Target, a bacterial CENP-V/GFA domain-containing protein: MAVSAVEGSCLCGQVRFSLLPPFEKMLHCHCARCRKGTGTGHATNLLIGKEQISWLSGEDLISRFDLPGAKSFGKWFCRSCGSPVPRLSRSGYVVVPAGSLDSDPGISPSGRIFWDSRASWSCEEGDLPTYSGYPES

Starting design, a 78-residue minibinder: GRSLDELIEEFNRLADAIYAIADAPDSDSRRARRRIRRLVNRLVDVGEEIKESHGGSGDDRLHDVFFVRFDMSHAYLN

Folding the sequences together gives this model.
Amino acid sequence: MAVSAVEGSCLCGQVRFSLLPPFEKMLHCHCARCRKGTGTGHATNLLIGKEQISWLSGEDLISRFDLPGAKSFGKWFCRSCGSPVPRLSRSGYVVVPAGSLDSDPGISPSGRIFWDSRASWSCEEGDLPTYSGYPES
Amino acid sequence: GRSLDELIEEFNRLADAIYAIADAPDSDSRRARRRIRRLVNRLVDVGEEIKESHGGSGDDRLHDVFFVRFDMSHAYLN
């Protein structure tokens, strides 16, 4: 699929980045680190190479927490608004929080990993009322 | 099989060795690239043993096993 560059940003808009295709791997990760790092039932991450990201503005606003003892886990975020931003690994890939993307990357998640570590309260899609906007009263 | 702690220690030792070679000034040499490739192959094998023997353990370090291995394979085996 031919996809144009995809931009992303933090909540306050000060950190901005651009991703160059192709985009081939997006995963839902349900491990405890990802749940704590996002504050939700899982992290949804696009995995790309270091050469595919360009920082457009605000790179100096990025704060980093690298989990002590972990080989490949951390939380990079805008220090002004707290939003997660892409995190660069040491050798070969970038972990992009899918929620930080401002346009459609043209792929969907291809898997759920560490499923057995999932929170008991998350991930059941068929059991909930679905509203287009505000819920019914 | 080996305990999860023993396997994780070996996995981490291999990762550190690979990073040390990759960070050296001569990291693009044929000798350095051959050494890295050999170590990455062994790191992948250890990662498979962890997955087969302990993949359901819930240990957070398995996150590292998956992502470091993914990282190394894409950087050095493709």
């Amino acid at each position: 699929m031919a996809v144009s560059a995809v931009e992303g940003s933090c909540l306050c808009g000060q950190v901005r980045f651009s991703l160059l295709p192709p985009f081939e791997k997006m995963l839902h990760c349900h491990c405890a680190r990802c749940r704590k790092g996002t504050g939700t039932g899982h992290a949804t991450n696009l995995l790309i190479g270091k050469e595919q990201i360009s920082w457009l503005s605000g790179e100096d606003l990025i704060s980093r927490f690298d989990l002590p003892g972990a080989k490949s886990f951390g939380k990079w975020f805008c220090r002004s608004c707290g939003s997660p931003v892409p995190r660069l690994s040491r050798s070969g890939y970038v972990v992009v929080p899918a929620g930080s993307l401002d346009s459609d990357p043209g792929i969907s998640p291809s898997g759920r990993i560490f499923w057995d570590s999932r929170a008991s309260w998350s991930c059941e899609e068929g059991d909930l009322p679905t509203y287009s906007g505000y819920p019914e009263s | 099989g080996r305990s999860l702690d023993e396997l994780i220690e070996e996995f981490n030792r291999l990762a550190d060795a690979i990073y040390a070679i990759a960070d050296a000034p001569d990291s693009d040499s044929r000798r350095a690239r051959r050494r890295i490739r050999r170590l990455v192959n062994r790191l992948v094998d250890v990662g498979e043993e962890i997955k087969e023997s302990h993949g359901g353990s819930g240990d957070d370090r398995l996150h590292d096993v998956f992502f470091v291995r993914f990282d190394m394979s894409h950087a050095y085996l493709n």

The site on the target combined a nonpolar patch (Leu27, Leu47, Tyr93, Ile113 and Phe114) with basic side chains and serine-bearing loops. Helix 3 of the binder laid three phenylalanines against the patch, while its Asp64 paired with target Arg33 and its Asp71 hydrogen-bonded to target Ser89 and Ser91. From helix 1, Asp16 and Asp23 formed salt bridges with target Lys71 and Arg90, respectively. All structures and binding changes described here were computed, and none was measured.

## Step 1: D60Y + D71V

With D60Y + D71V, the complex was predicted to be far more loosely bound, and no reliable binding arrangement emerged. Binder Asp60 had rested against target Arg33, and Asp71 had hydrogen-bonded to the target's Ser89 to Tyr93 segment. A valine side chain cannot make such bonds, although losing the negative charge beside Arg33 may also have mattered. The starting design remained the current lead.

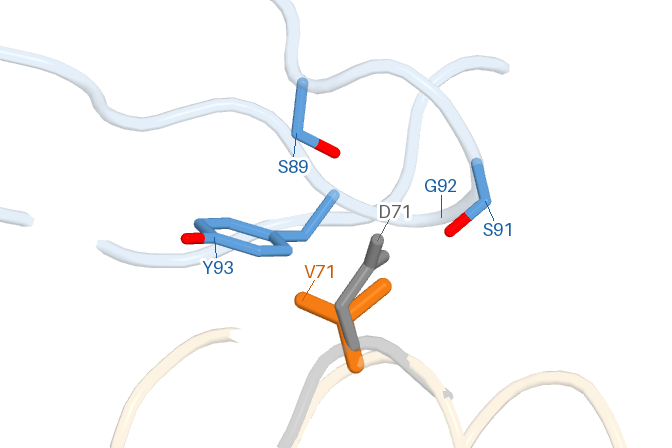
D71V laid onto the earlier pose, with the old side chain gray, the new one orange and target Ser89, Ser91, Gly92 and Tyr93 blue. The close-ups each come from a single predicted structure, whose polar contacts are dashed; the text counts only contacts that most of the models share.

## Step 2: H63I + F67Q

Once H63I + F67Q was made, the binder was expected to grip more tightly, and both substitutions were kept. In helix 3, His63 had contacted target Cys31, Arg33 and Phe73, whereas Ile63 retained only Arg33. Phe67 had lain on the nonpolar patch, but Gln67 hydrogen-bonded to target Arg33 and touched Phe114. The binder shifted, bringing its Phe70 against target Leu27 and Ile113. The pair may therefore have added a polar bond while keeping the patch covered.

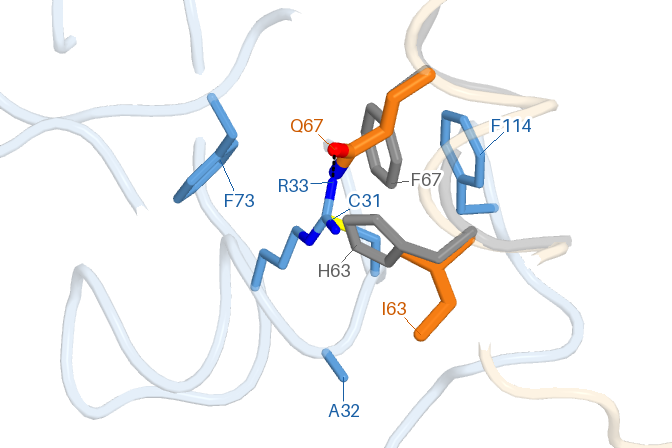
H63I + F67Q near target Cys31, Arg33, Phe73 and Phe114, with the old binder laid onto the new pose.

## Step 3: N12Q + V68Y

Variant N12Q + V68Y was predicted to lower affinity and was set aside. Both positions flanked target Lys71. Gln12 in helix 1 turned a simple contact into a hydrogen bond, and the bulkier Tyr68 in helix 3 reached target Ser72 as well. However, the salt bridge from binder Asp16 to Lys71 disappeared, which may have outweighed these gains.

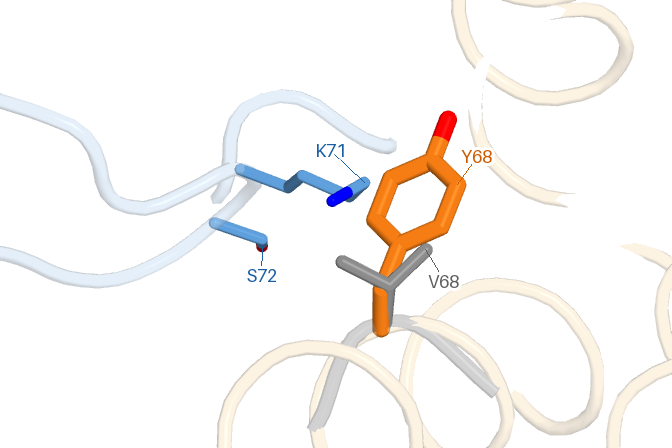
V68Y beside target Lys71 and Ser72.

## Step 4: Q67N + H74E

With Q67N + H74E, the modelled complex seemed looser, so the current lead stood. Asn67, one methylene shorter than glutamine, lost the hydrogen bond to target Arg33 and only grazed Phe73. Farther along helix 3, His74 had covered target Lys25, Leu47 and Tyr93, while Glu74 kept just Tyr93. Either the shorter reach or a charge beside nonpolar surface could have been responsible.

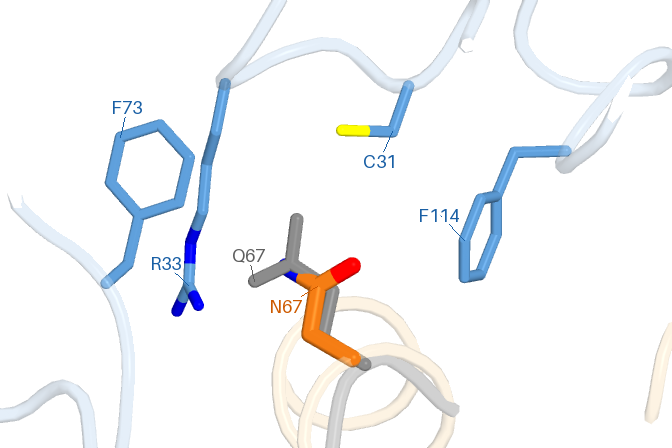
Q67N with target Cys31, Arg33, Phe73 and Phe114.

## Step 5: N12D + D71F

After N12D + D71F, the predicted grip was far weaker, with no dependable placement of the binder, and the pair was dropped. Asn12 had touched target Lys71, and an acid seems compatible with that neighbor. Suspicion thus fell more on Phe71, whose ring could not replace the hydrogen bonds from Asp71 to target Ser72 and Tyr93.

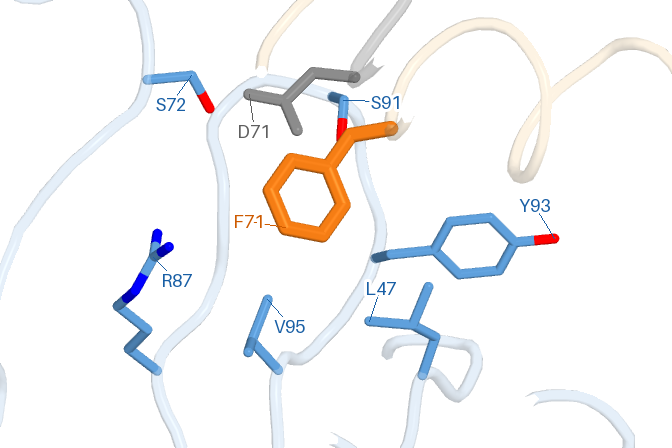
D71F among target Leu47, Ser72, Arg87, Ser91 and Tyr93.

## Step 6: Y19R + D23M

Variant Y19R + D23M was computed to reduce affinity sharply and was discarded. Both helix 1 residues had engaged target Arg90, Tyr19 through packing and Asp23 through a salt bridge. The variant gave no trustworthy complex, plausibly because it removed that arginine's acidic partner and placed another positive charge nearby.

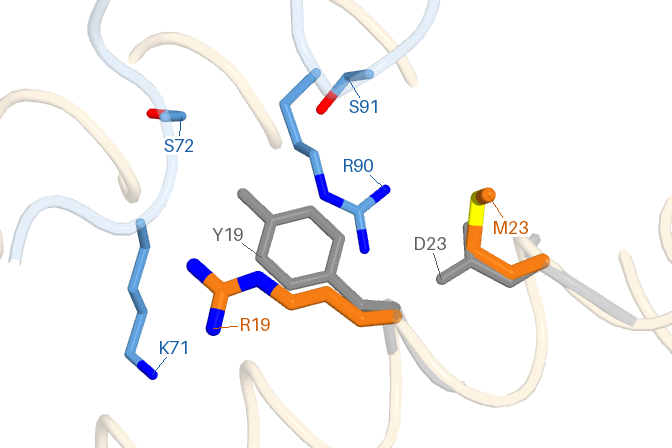
Y19R + D23M laid onto the earlier pose, near target Lys71, Ser72, Arg90 and Ser91.

## Step 7: Y19W + D64W

With Y19W + D64W, the complex seemed much more loosely bound in the prediction, and its geometry was left uncertain. Binder Asp64 had paired with target Arg33 and hydrogen-bonded to the backbone of Lys71. Tryptophan offered no charge and much more bulk, though the enlarged ring at position 19, beside target Arg90, may have contributed too. Neither substitution was retained.

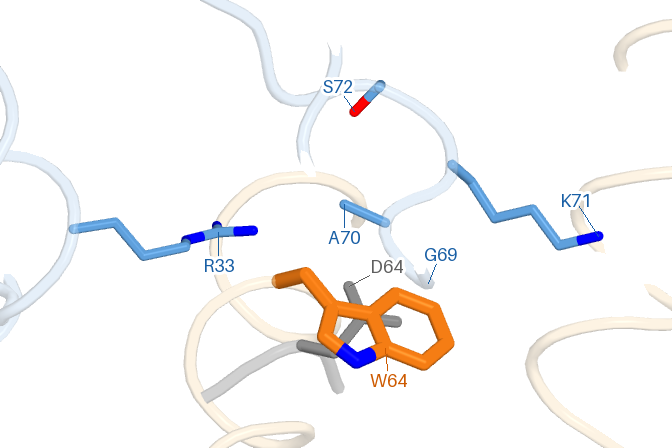
D64W between target Arg33 and the Gly69 to Ser72 loop.

## Step 8: D64Q + D71G

Once D64Q + D71G was made, the binder was expected to hold far more weakly, and the current lead stayed. Neutral Gln64 lost the salt bridge to target Arg33 and merely rested on Ser72, while Gly71 had no side chain for hydrogen bonding. The binder moved, and its Gln67 also lost its bond to Arg33. A new salt bridge from binder Asp60 to that arginine apparently could not compensate.

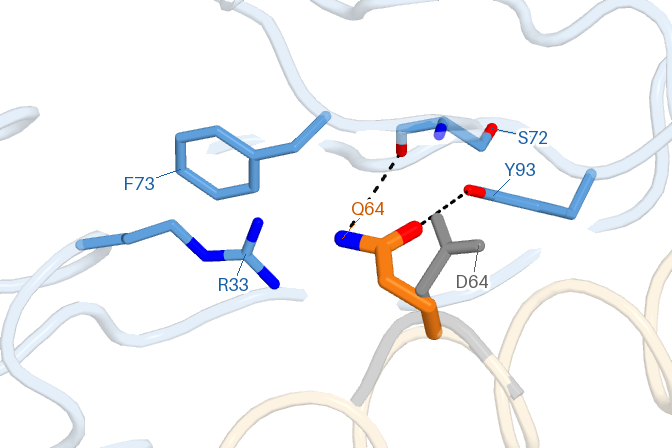
D64Q near target Arg33, Ser72, Phe73 and Tyr93, with the old binder laid onto the new pose.

## Step 9: D64E + Y76F

Variant D64E + Y76F was predicted to enhance affinity and became the current lead. Glu64 preserved both the salt bridge to target Arg33 and the hydrogen bond to the Lys71 backbone. Late in helix 3, Phe76 settled against target Ser91, which Tyr76 had only brushed. Binder Tyr19 gained a hydrogen bond to target Ser72, and Asp71 switched from Ser72 to Ser91. Position 64 thus accommodated a longer acid, although the gain could have come from either substitution.

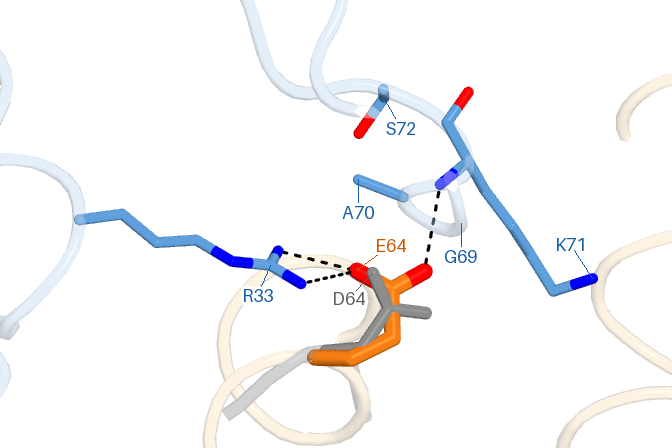
D64E with target Arg33 and the Gly69 to Ser72 loop.

## Step 10: I63L + H74Y

With I63L + H74Y, the modelled complex seemed tighter, and both changes were carried forward. Ile63 had by then lost steady contact with the target, whereas Leu63, which branches farther from the backbone, reached Cys31, Arg33 and Phe114. Tyr74 kept the histidine's contacts with target Lys25, Leu47 and Tyr93 and added a hydrogen bond to the Leu47 backbone. Either improvement in fit could have helped.

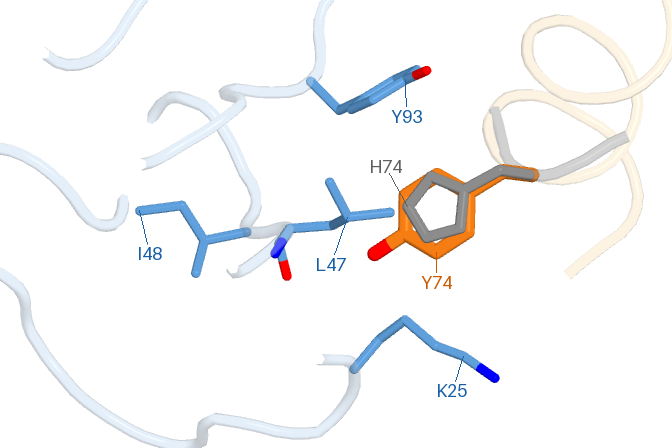
H74Y against target Lys25, Leu47, Ile48 and Tyr93.

## Step 11: D16E + F70L

Following D16E + F70L, the binder's computed grip loosened, and the variant was rejected. Despite keeping its charge, Glu16 lost the salt bridge to target Lys71, suggesting that length mattered here. Phe70 had covered target Leu27, Leu47 and Ile113, but the smaller Leu70 only skimmed Ile113 and Phe114. Each substitution preserved chemical character while giving up a contact.

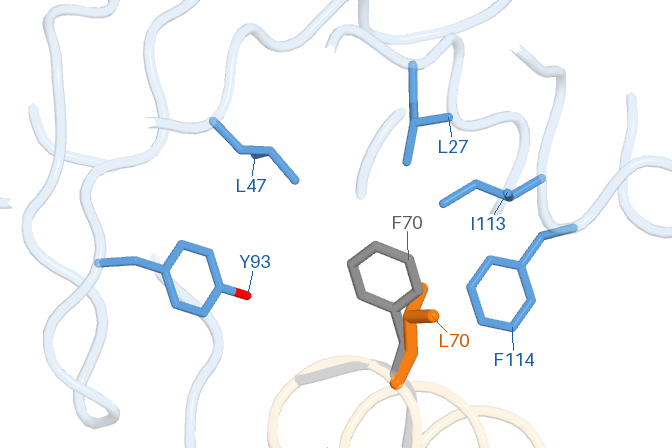
F70L over target Leu27, Leu47, Tyr93, Ile113 and Phe114.

## Step 12: N12K + E64K

Variant N12K + E64K was expected to lower affinity greatly and was not kept. Position 12 had adjoined target Lys71, and Glu64 had paired with target Arg33. Both new lysines would therefore face positive charges, and repulsion was a likely reason that no credible complex was found.

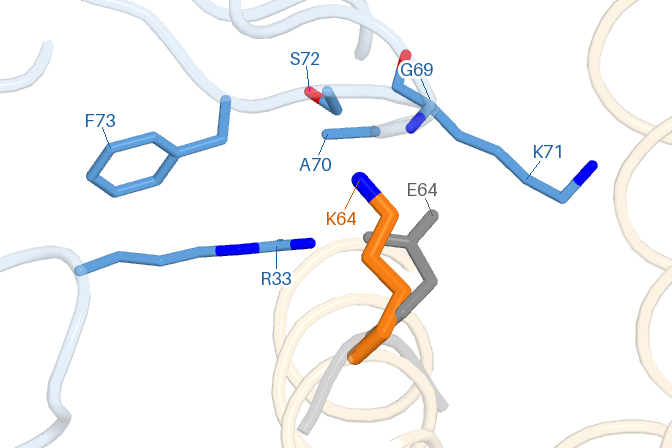
E64K laid onto the earlier pose, near target Arg33 and the Gly69 to Phe73 loop.

## Step 13: D23N + Y74L

With D23N + Y74L, the complex was predicted to be about as tightly bound, and the current lead was retained. Asn23 traded the salt bridge with target Arg90 for a hydrogen bond to its backbone. Leu74 still covered target Lys25, Leu47 and Tyr93 but lacked the tyrosine's hydrogen bond. Neither the charge at position 23 nor the aromatic ring at 74 appeared essential.

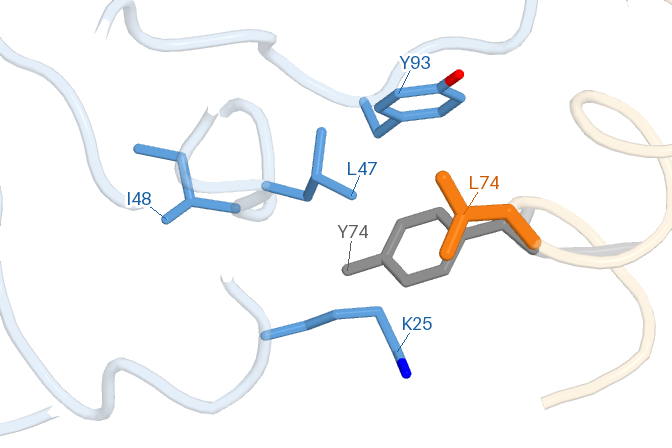
Y74L against target Lys25, Leu47, Ile48 and Tyr93.

## Step 14: D71W + A75P

Once D71W + A75P was made, the expected grip weakened drastically, leaving no convincing bound structure, and the pair was abandoned. Tryptophan displaced the small acid that had hydrogen-bonded to target Ser91 and Tyr93. Ala75 had also touched Tyr93, and a proline there may have distorted helix 3, so the loss could not be assigned to position 71 alone.

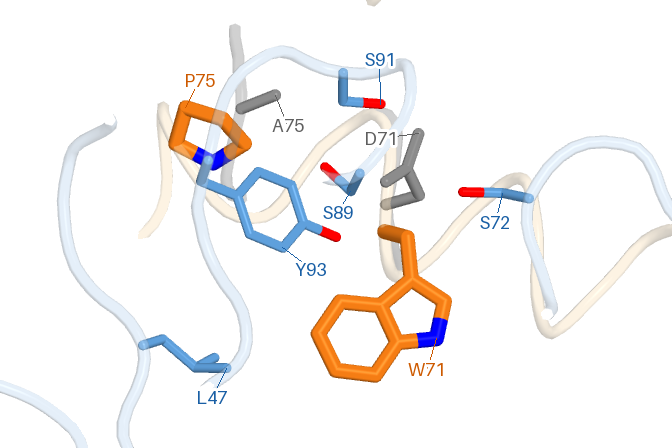
D71W + A75P near target Leu47, Ser72, Ser89, Ser91 and Tyr93.

## Step 15: L63I + A75G

Variant L63I + A75G was computed to roughly preserve affinity and did not replace the current lead. Ile63 made only glancing contact with the target residues that leucine had reached, and Gly75 largely gave up Tyr93. New hydrogen bonds between binder Asp71 and target Ser91 may have offset the thinner packing.

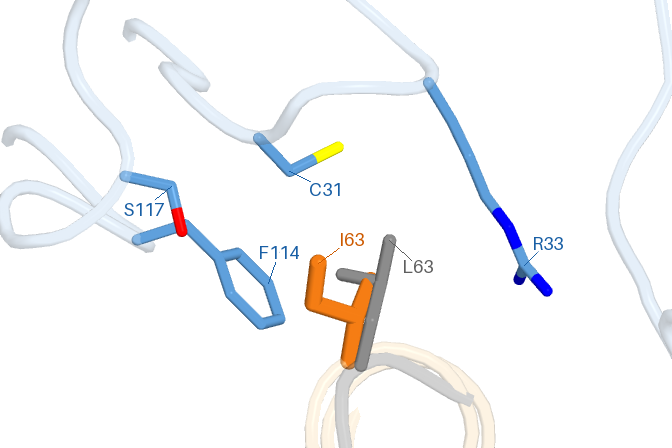
L63I near target Cys31, Arg33, Phe114 and Ser117.

## Step 16: A22I + D28E

With A22I + D28E, the predicted complex seemed more tightly bound, and both substitutions were adopted. Neither original residue had touched the target consistently. Ile22 in helix 1 just reached target Arg90 and Ser91, while Glu28, in the following loop, formed a salt bridge with target Lys50. This new charge pair, probably allowed by glutamate's extra length, was the likelier contributor.

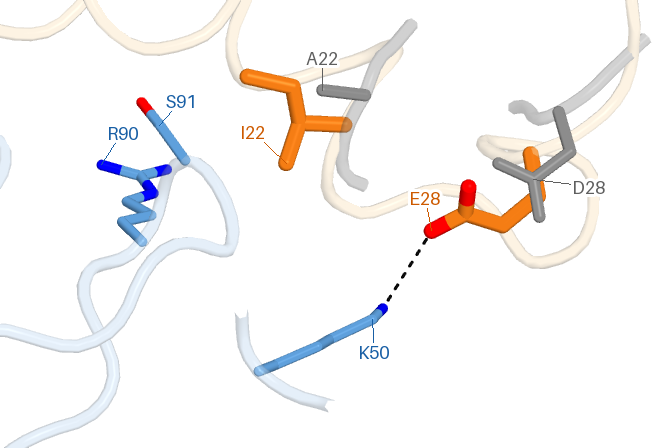
A22I + D28E with target Lys50, Arg90 and Ser91.

## What the target favors

The best design overall carried A22I + D28E + H63L + D64E + F67Q + H74Y + Y76F. Its interface was modelled with confidence, and it was predicted to bind far better than the start.

Final design: GRSLDELIEEFNRLADAIYAIIDAPDSESRRARRRIRRLVNRLVDVGEEIKESHGGSGDDRLLEVFQVRFDMSYAFLN

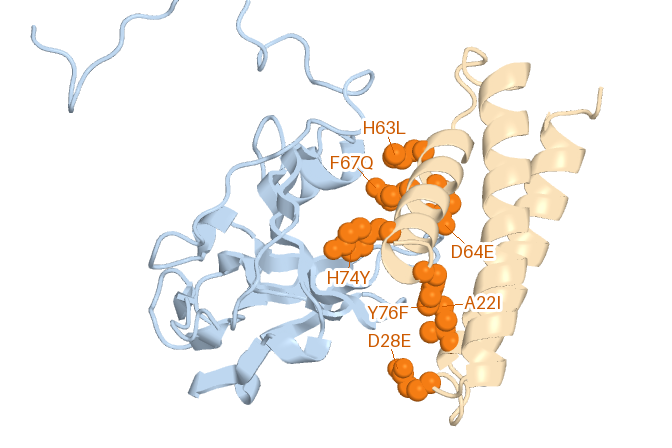
The final complex, with the target pale blue, the binder pale orange and the side chains that differ from the start shown as orange spheres.

Because substitutions came in pairs, the preferences at single positions remained inferences. The predictions favored a binder that met the target's basic residues with acids of suitable length: Asp16 for Lys71, Glu28 for Lys50, and glutamate or aspartate at 64 for Arg33, supported by Gln67. Target Arg90 was served by Tyr19 together with aspartate or asparagine at 23. At position 71, they favored aspartate, hydrogen-bonding to target Ser91 and Tyr93.

For packing, the predictions favored Phe70 over target Leu27, Leu47 and Ile113, with Phe66 against Phe114 and Phe76 against Ser91. Tyrosine or leucine suited position 74, and leucine made fuller contact than isoleucine at 63.

The changes to avoid were positive charges facing the target's lysines and arginines, and the loss of either acid at 64 or 71, which always accompanied a large predicted drop. Shorter side chains at 67 or 70, a bulky ring at 68 and an acid at 74 also appeared only in variants predicted to bind more weakly.